# Covering a Charged Face of DsrE: Worked Designs for a Minibinder

## The surface under the binder

The target is the sulfur reduction protein DsrE, and the binder is a minibinder of 87 residues. Every structure and every outcome below comes from computation, and no experiment stands behind any of them.

Target sequence: MSKYAFLINSSLDEPAPLTNTLEYARKLDDTGHDVVVYFDGEATQWIPELEADEDLLPHEVYADVRERGLVGGACGFCASFFEVDRAIEKVEITLDGSSVEHGPDVAQLAEQGYQLLTVG

Starting binder sequence: SSSAAEKEAFGDVLVEGVELLVAYRNPKSPTERRKHDLLHTPEGKELKAAMSEIRRNYYSGRISIATATAEMEAVIAELKALAAQAD

Backbone model:
């Protein structure tokens, strides 16, 4: 068993990298790995879209990853910058850091043994 | 640049839109099922897509935050009117 943390930065114009990363997370979880996914940068904008619109390409895999409890959080600074922070809280996803501090704490994740995989 | 009040107003309409669309994603009553079905008609799907396009226009700088807020308010009103047909 290994530990993987995906840090997704893919914008709304990049559904394929987002979708593929969520597929990787699901496959790693299926085989018993410890997997967590974080939404960072422009990818914080995906959360309200994917929660509200089941017709979006990445929706099915996002909903499954969400139901599995693999979504660890979203960057609070980035979510605040894009004005999606309150919408993210409404769907009960954790905001890491604050409106003035980026999250998640990637150094802490590395110390906990997570391999950090950035996308976008 | 946008004021704190303008950012708060935009955040309010975003929350309202998400709440509206999430409320009927997994319907738990016959009325909620009818609302879900209305929001999945071509009209409902067009309104959902319009909300997404308004945000893209704002983040790309094509429209102001005040314009985006007003346009989202109008789309939310149309979504509510569509859903209310099932009441």
């Amino acid at each position: 068993m290994s530990k993987y943390a995906f840090l997704i930065n893919s914008s709304l114009d990049e559904p394929a990298p987002l979708t593929n990363t969520l597929e990787y997370a699901r496959k790693l979880d299926d085989t018993g790995h410890d997997v967590v996914v974080y939404f960072d940068g422009e990818a914080t904008q995906w959360i309200p879209e994917l929660e509200a619109d089941e017709d979006l390409l990445p929706h099915e895999v996002y909903a499954d990853v969400r139901e599995r409890g693999l979504v660890g959080g979203a960057c609070g600074f980035c979510a605040s910058f894009f004005e999606v922070d309150r919408a993210i809280e409404k769907v009960e996803i954790t905001l890491d850091g604050s409106s003035v501090e980026h999250g998640p704490d990637v150094a802490q994740l590395a110390e906990q043994g997570y391999q950090l995989l950035t996308v976008g | 640049s946008s004021s704190a009040a303008e950012k708060e107003a935009f955040g309010d309409v975003l929350v309202e839109g998400v709440e509206l669309l999430v409320a009927y994603r997994n319907p738990k009553s016959p009325t909620e099922r009818r609302k879900h079905d209305l929001l999945h008609t071509p009209e409902g799907k067009e309104l959902k897509a319009a909300m997404s396009e308004i945000r893209r226009n704002y983040y790309s700088g094509r429209i102001s935050i005040a314009t985006a807020t007003a346009e989202m308010e109008a789309v939310i009103a149309e979504l509510k009117a569509l859903a209310a047909q099932a009441d």

The binder covers a face of the target that is rich in charge. One side is acidic: Glu49 and Glu51 lie on a helix, and Asp53, Glu54 and Asp55 follow in a loop. The other side mixes signs, with Glu83 and Asp85 close to the basic Arg86 and Lys90. Between the charges lie less polar spots: Leu12, Pro48, Ala52, Val84 and Ala87.

The binder meets this face with helix 1, the loop after it and helix 3, while helix 2 adds a few contacts. In the starting design, binder Asp12 and Glu19 form salt bridges with target Arg86 and Lys90. Binder Arg25, Lys45 and Lys48 face the acidic side.

Each design below is compared with the parent, meaning the best design so far. The starting design is the first parent.

## Helix 1 and the loop that follows

What happens if the parent takes Glu8Asp + Glu19Tyr + Ser52Met, two changes on helix 1 and one on helix 3?

Result: this design is expected to be a much weaker binder, so the parent stays. In the parent, the backbone of Glu8 hydrogen-bonds to target Arg86, Glu19 pairs with target Lys90, and Ser52 hydrogen-bonds to target Glu49. With the changes, the model finds no reliable placement for the three new residues. Tyrosine lacks the charge that suits Lys90, and methionine cannot replace serine's hydrogen bond, which may contribute. The three changes cannot be separated here.

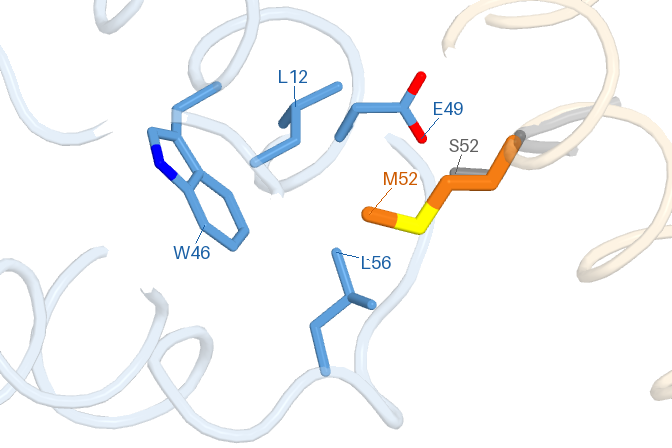
Close-up of Ser52Met, with the old side chain gray, the new one orange, and target residues Leu12, Trp46, Glu49 and Leu56 blue. Each close-up shows one of several predicted models, with close polar atoms joined by dashes; some don't hold up in repeat predictions, and the text doesn't count them.

Binder Arg25 sits in the loop after helix 1, facing the target's acidic side. What does Arg25Leu do?

Result: predicted affinity decreases, and the parent is kept. Arg25 hydrogen-bonds to the backbone of target Glu51, forms a salt bridge with the same residue and lies against target Glu54. Leu25 has no dependable modelled position at the interface. The likely reason is charge: leucine is greasy and neutral where the target offers acids.

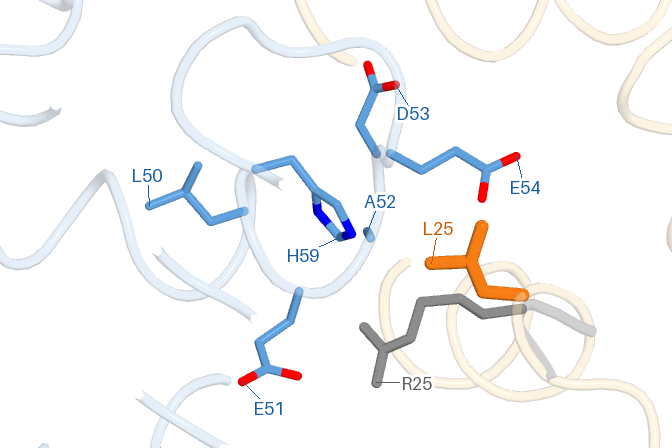
Close-up of Arg25Leu beside target residues Leu50, Glu51, Ala52, Asp53, Glu54 and His59.

The neighboring loop residue, Asn26, makes no lasting contact with the target. Does Asn26Lys matter?

Result: this design is expected to be a stronger binder, and it becomes the new parent. Lys26 makes no lasting contact either. Elsewhere, binder Arg25 now also packs against target His59, while binder Lys45 loses its salt bridge with target Asp55. These contacts do not fully explain the gain. An added positive charge near an acidic surface may help at longer range.

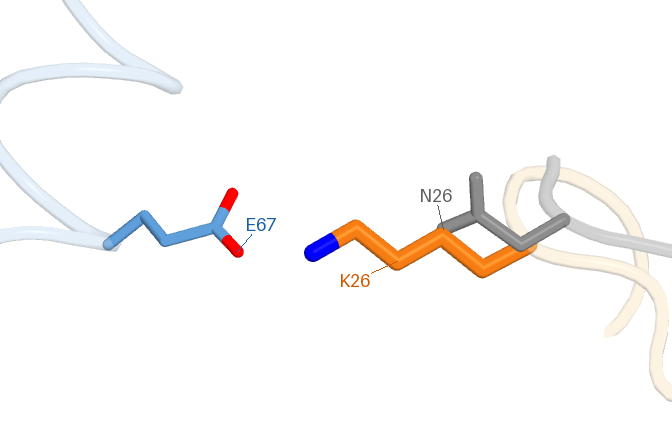
Close-up of Asn26Lys, with target residue Glu67 shown.

Binder Leu21, near the end of helix 1, rests on target Ala52. Is there room for a larger ring, as in Leu21Phe?

Result: predicted affinity falls, and the parent carries on unchanged. Phe21 still rests on Ala52, but contacts around it shift. Binder Leu14 loses target Ala87, Val22 loses Glu51 and Arg25 loses Glu54, while binder Arg55 gains packing on target Glu49. The bulkier side chain probably costs more in its surroundings than it gains on Ala52.

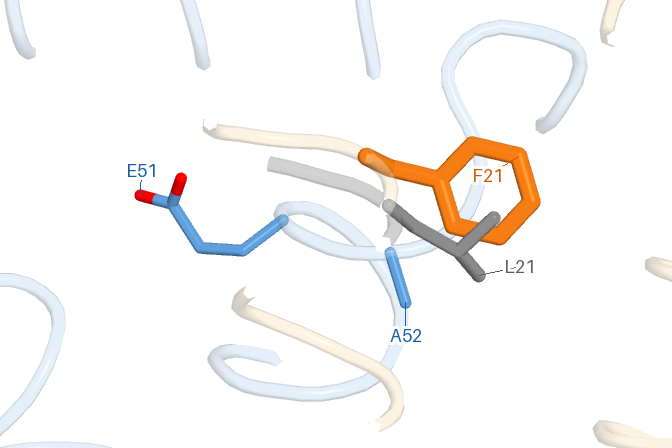
Close-up of Leu21Phe against target residues Glu51 and Ala52.

## Tyr59 on helix 3, and His36 on helix 2

In the current parent, binder Tyr59 lies against target Leu12 and Gln45. How does the parent respond to Val22Lys + Glu46Arg + Tyr59Gln?

Result: the combination is expected to be a weaker binder and is not carried forward. Lys22 keeps Val22's packing on target Glu51 and adds a salt bridge to it. Residue 46 has no lasting target contact before or after. Gln59 only grazes target Gln45 and Phe82. A new salt bridge therefore does not rescue the combination, and the weakened contact at position 59 is a plausible cause, though not an isolated one.

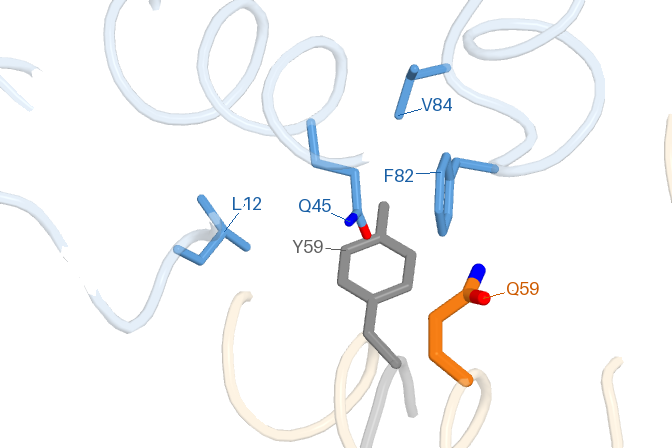
Close-up of Tyr59Gln from the triple change, with target residues Leu12, Gln45, Phe82 and Val84.

What if Tyr59Gln is made alone?

Result: predicted affinity drops sharply, and the parent remains. Here the effect belongs to position 59. Tyr59's packing on target Leu12 and Gln45 gives way to a glutamine that the model cannot place with confidence. Glutamine is polar and has no aromatic ring, so it is probably a poor substitute against Leu12.

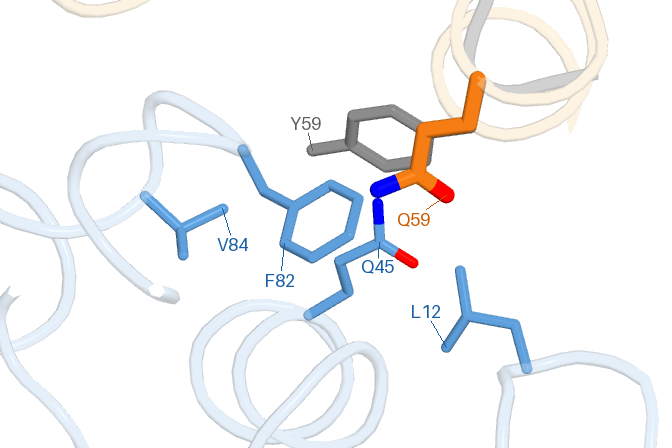
Close-up of Tyr59Gln laid onto the earlier design's pose, with target residues Leu12, Gln45, Phe82 and Val84.

Binder His36, on helix 2, has only a light touch on target Glu54. Can His36Val replace it?

Result: the valine design is expected to be a much weaker binder, and the parent is retained. Val36 has no trustworthy position in the model. So slight a contact does not account for so large a drop, and the cause stays open.

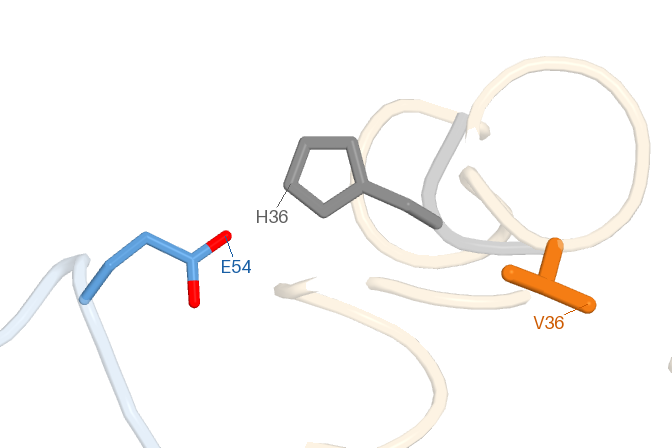
Close-up of His36Val near target residue Glu54.

## Charges facing Arg86 and the acidic loop

Binder Asp12, on helix 1, forms a salt bridge with target Arg86. What follows from Asp12Pro?

Result: a large decrease in predicted affinity, so the parent stands. The salt bridge has no counterpart, and Pro12 is not placed reliably. Proline carries no charge to pair with Arg86, which is a likely part of the loss.

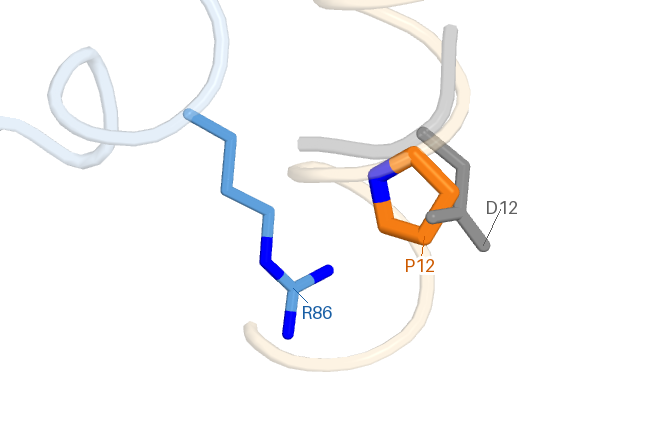
Close-up of Asp12Pro facing target residue Arg86.

Binder Lys48, on helix 3, forms salt bridges with target Asp53 and Asp55. Is arginine any different, as in Lys48Arg?

Result: predicted affinity is about unchanged, and the parent is kept. Arg48 forms the same two salt bridges. Binder Arg55 gains packing on target Glu49, and binder Leu14 loses its packing on target Ala87. Both side chains are long and positively charged, which probably explains why they are interchangeable here.

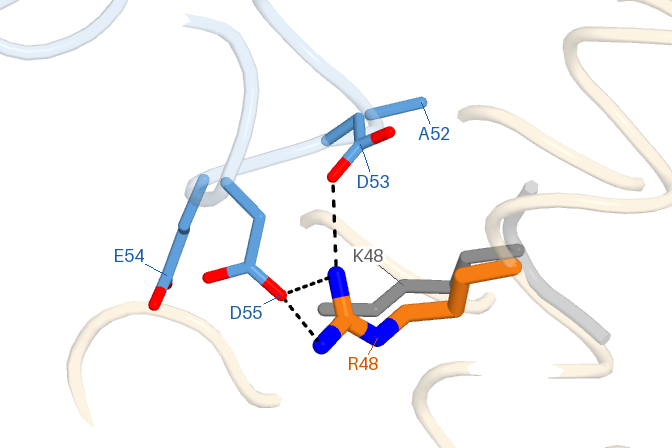
Close-up of Lys48Arg with target residues Ala52, Asp53, Glu54 and Asp55.

What becomes of the parent with Glu8Asp + Arg25Lys + Lys26His?

Result: this is expected to be a weaker binder, and the parent goes forward instead. Asp8 keeps the backbone hydrogen bond to target Arg86. Lys25 keeps its hydrogen bond and salt bridge with target Glu51 but loses the packing on Glu54 and His59. His26, like Lys26, has no lasting contact. Binder Lys45 regains its salt bridge with target Asp55, yet Lys48 loses Asp53, and both Leu14 and Val15 lose Ala87. Lysine's smaller charged group may cover less surface than arginine's, but the changes are not separated.

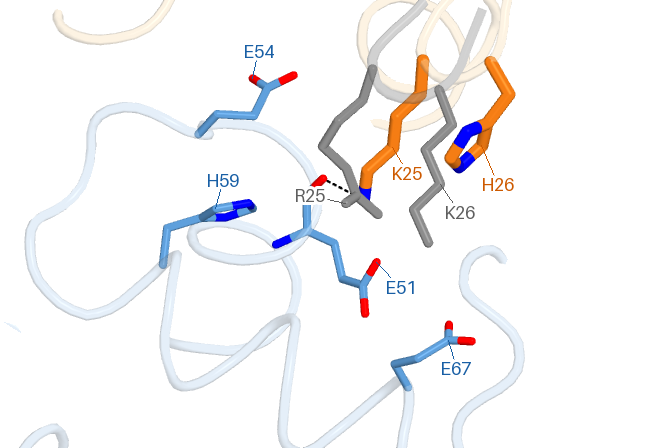
Close-up of Arg25Lys and Lys26His with target residues Glu51, Glu54, His59 and Glu67.

Does Glu19Lys + His36Phe + Tyr59Ala suit the surface better?

Result: predicted affinity decreases greatly, leaving the parent in place. None of the three new residues has a dependable modelled position. Lys19 would bring a positive charge to target Lys90, where Glu19 had paired with it, and Ala59 gives up the ring that lay on target Leu12 and Gln45. Either may contribute, and no single change can be blamed.

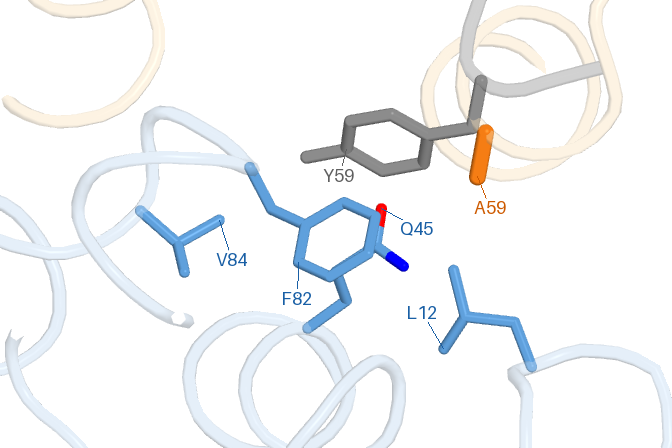
Close-up of Tyr59Ala with target residues Leu12, Gln45, Phe82 and Val84.

Position 12 can also carry an aromatic side chain. How does Asp12Tyr compare with the parent?

Result: this design is expected to be a weaker binder, and the parent is unchanged. Tyr12 has no lasting target contact in place of Asp12's salt bridge with Arg86. The backbone hydrogen bond from binder Glu8 to Arg86 also disappears, as does the salt bridge between binder Lys48 and target Asp53. As with proline, the missing negative charge is the probable difficulty.

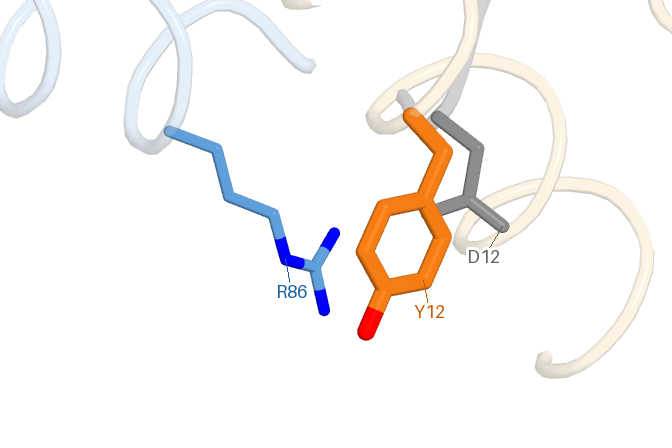
Close-up of Asp12Tyr facing target residue Arg86.

Binder Lys45, on helix 3, makes only slight contact with target Asp55 in the parent. What does Lys45Trp bring?

Result: predicted affinity goes down, and the parent holds its place. Trp45 touches Asp55 just as lightly, while binder Lys48 loses its salt bridge with target Asp53. Tryptophan gives up a positive charge beside an acidic loop, which is a reasonable explanation.

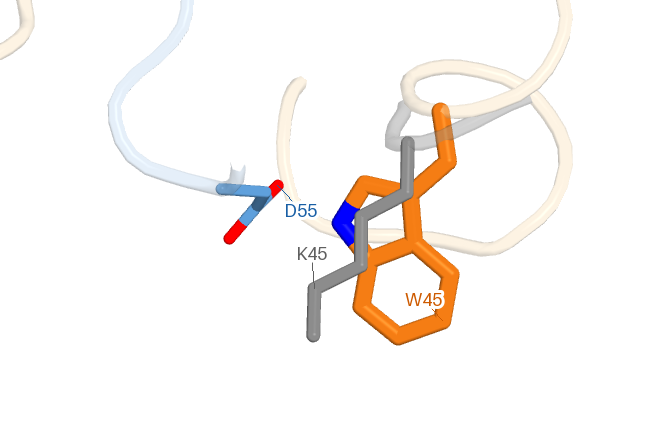
Close-up of Lys45Trp beside target residue Asp55.

And Lys7Gln + Lys48Leu + Tyr59Thr, spread over helices 1 and 3?

Result: a much weaker binder is expected, so the parent continues. Lys7 had packed on target Glu83, Lys48 had paired with Asp53 and Asp55, and Tyr59 had covered Leu12 and Gln45. None of the replacements is confidently placed. Two positive charges and one aromatic ring are lost together, a plausible but undivided cause.

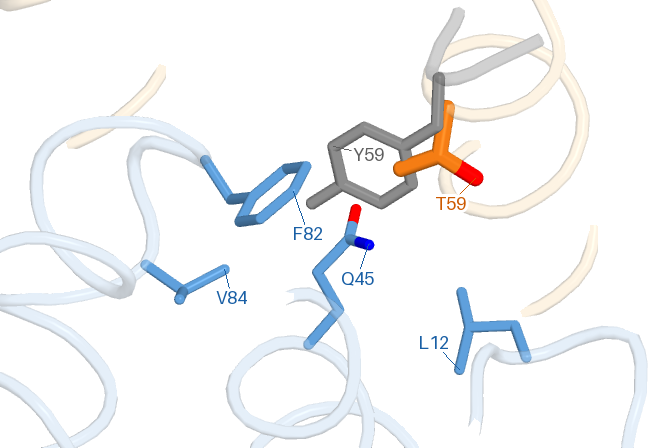
Close-up of Tyr59Thr with target residues Leu12, Gln45, Phe82 and Val84.

## The start of helix 1, beside Ser80 to Arg86

Binder Phe10 packs on target Glu83, Gly11 hardly reaches Glu83 and Arg86, and Leu39, on helix 2, has no lasting contact. What do Phe10Tyr + Gly11Arg + Leu39Lys do?

Result: this design is expected to be a far stronger binder, and it becomes the new parent. Tyr10 keeps the packing on Glu83, and Lys39 still has no lasting contact. Arg11 hydrogen-bonds to the backbone of target Ser80, forms a salt bridge with Asp85 and packs on Glu83 and Arg86, although its charge sits close to Arg86's like charge. Binder Glu8 trades its backbone hydrogen bond for a salt bridge with Arg86. Binder Arg25 moves its salt bridge from Glu51 to Glu54 and loses its packing on His59, and Arg55 gains packing on Glu49. Most new contacts at the changed positions come from Arg11, so its charge and length probably help, but its share is not isolated.

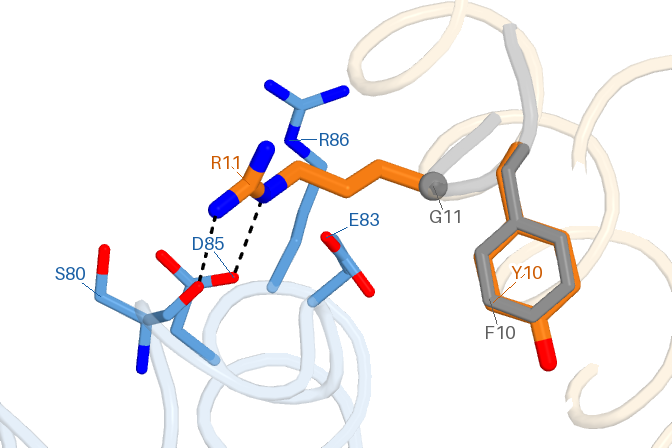
Close-up of Gly11Arg and Phe10Tyr with target residues Ser80, Glu83, Asp85 and Arg86.

How does this new parent take Glu8Arg + Leu21Tyr + Lys45Gly?

Result: predicted affinity decreases by a wide margin, and the parent is retained. Glu8's salt bridge with target Arg86 and Leu21's packing on Ala52 have no reliable replacement. Arg8 would set like charge against Arg86, a likely handicap, though the other two changes may matter as well.

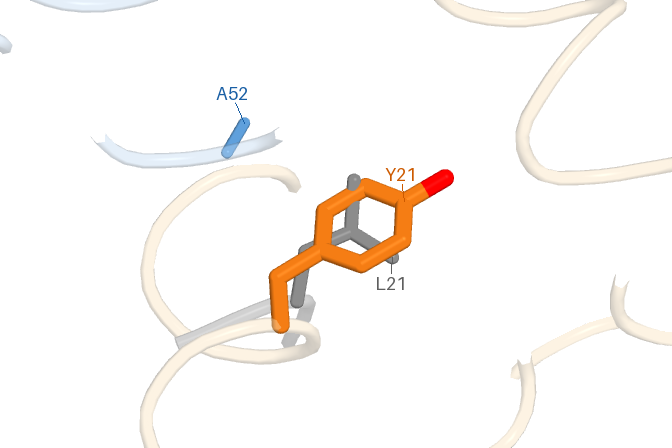
Close-up of Leu21Tyr against target residue Ala52.

What if Arg11 is removed again, in Arg11Gly + Leu14Met + Glu46Arg?

Result: this is expected to be a much weaker binder, and the parent is kept. Gly11 has no side chain to renew Arg11's contacts with Ser80, Glu83, Asp85 and Arg86. Met14 is not confidently placed where Leu14 had packed on target Val84 and Ala87, and residue 46 had no lasting contact to lose. The loss of Arg11 fits the drop, but Leu14Met is not ruled out.

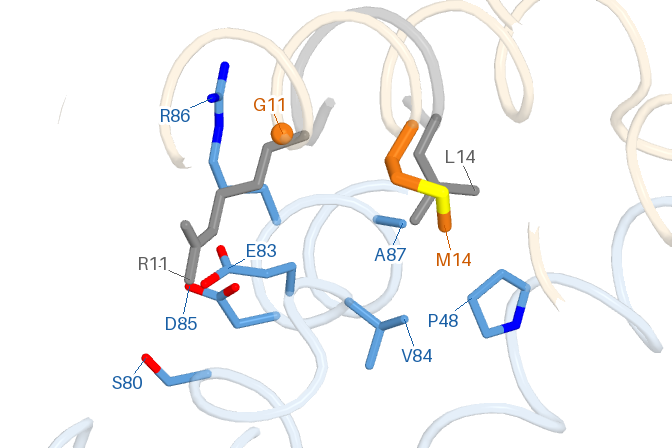
Close-up of Arg11Gly and Leu14Met with target residues Pro48, Ser80, Glu83, Val84, Asp85, Arg86 and Ala87.

The best design overall is therefore the starting binder with Phe10Tyr + Gly11Arg + Asn26Lys + Leu39Lys, and it is predicted to bind far more strongly than the start.

Best binder sequence: SSSAAEKEAYRDVLVEGVELLVAYRKPKSPTERRKHDLKHTPEGKELKAAMSEIRRNYYSGRISIATATAEMEAVIAELKALAAQAD

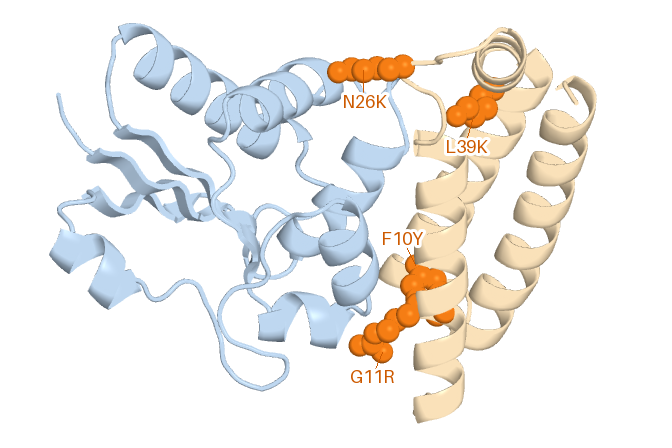
The whole complex, with the target pale blue, the binder pale orange, and the side chains that differ from the start as orange spheres.

## What this target wants from a binder

The predictions favor a binder whose charges mirror the target's. Facing target Arg86, position 12 wants a negative side chain: tyrosine and proline, each tried alone, both weaken the predicted binding. Glu8 and Glu19 appear to play similar parts near Arg86 and Lys90, but they were changed only in combinations.

Facing the acidic side, positive charge is favored. Arginine at 25 is better than leucine, and lysine there appears only in a weaker combination. Position 48 accepts lysine or arginine equally. Lysine at 45 is preferred to tryptophan, and lysine at 26 improves on asparagine without a lasting contact to explain it. Arginine at 11 belongs to the largest predicted gain, and to a large loss when removed, but other changes came along both times.

The less polar spots want fit. Tyr59 is best kept aromatic: glutamine alone is strongly disfavored, and alanine and threonine appear only in much weaker combinations. Leucine at 21 suits Ala52 better than phenylalanine, and tyrosine fares badly in company. His36 is also worth keeping, since valine alone is costly for reasons the contacts do not show.

What to avoid, then, is neutral or like charge opposite the target's charged residues, loss of the ring at 59, and extra bulk at 21.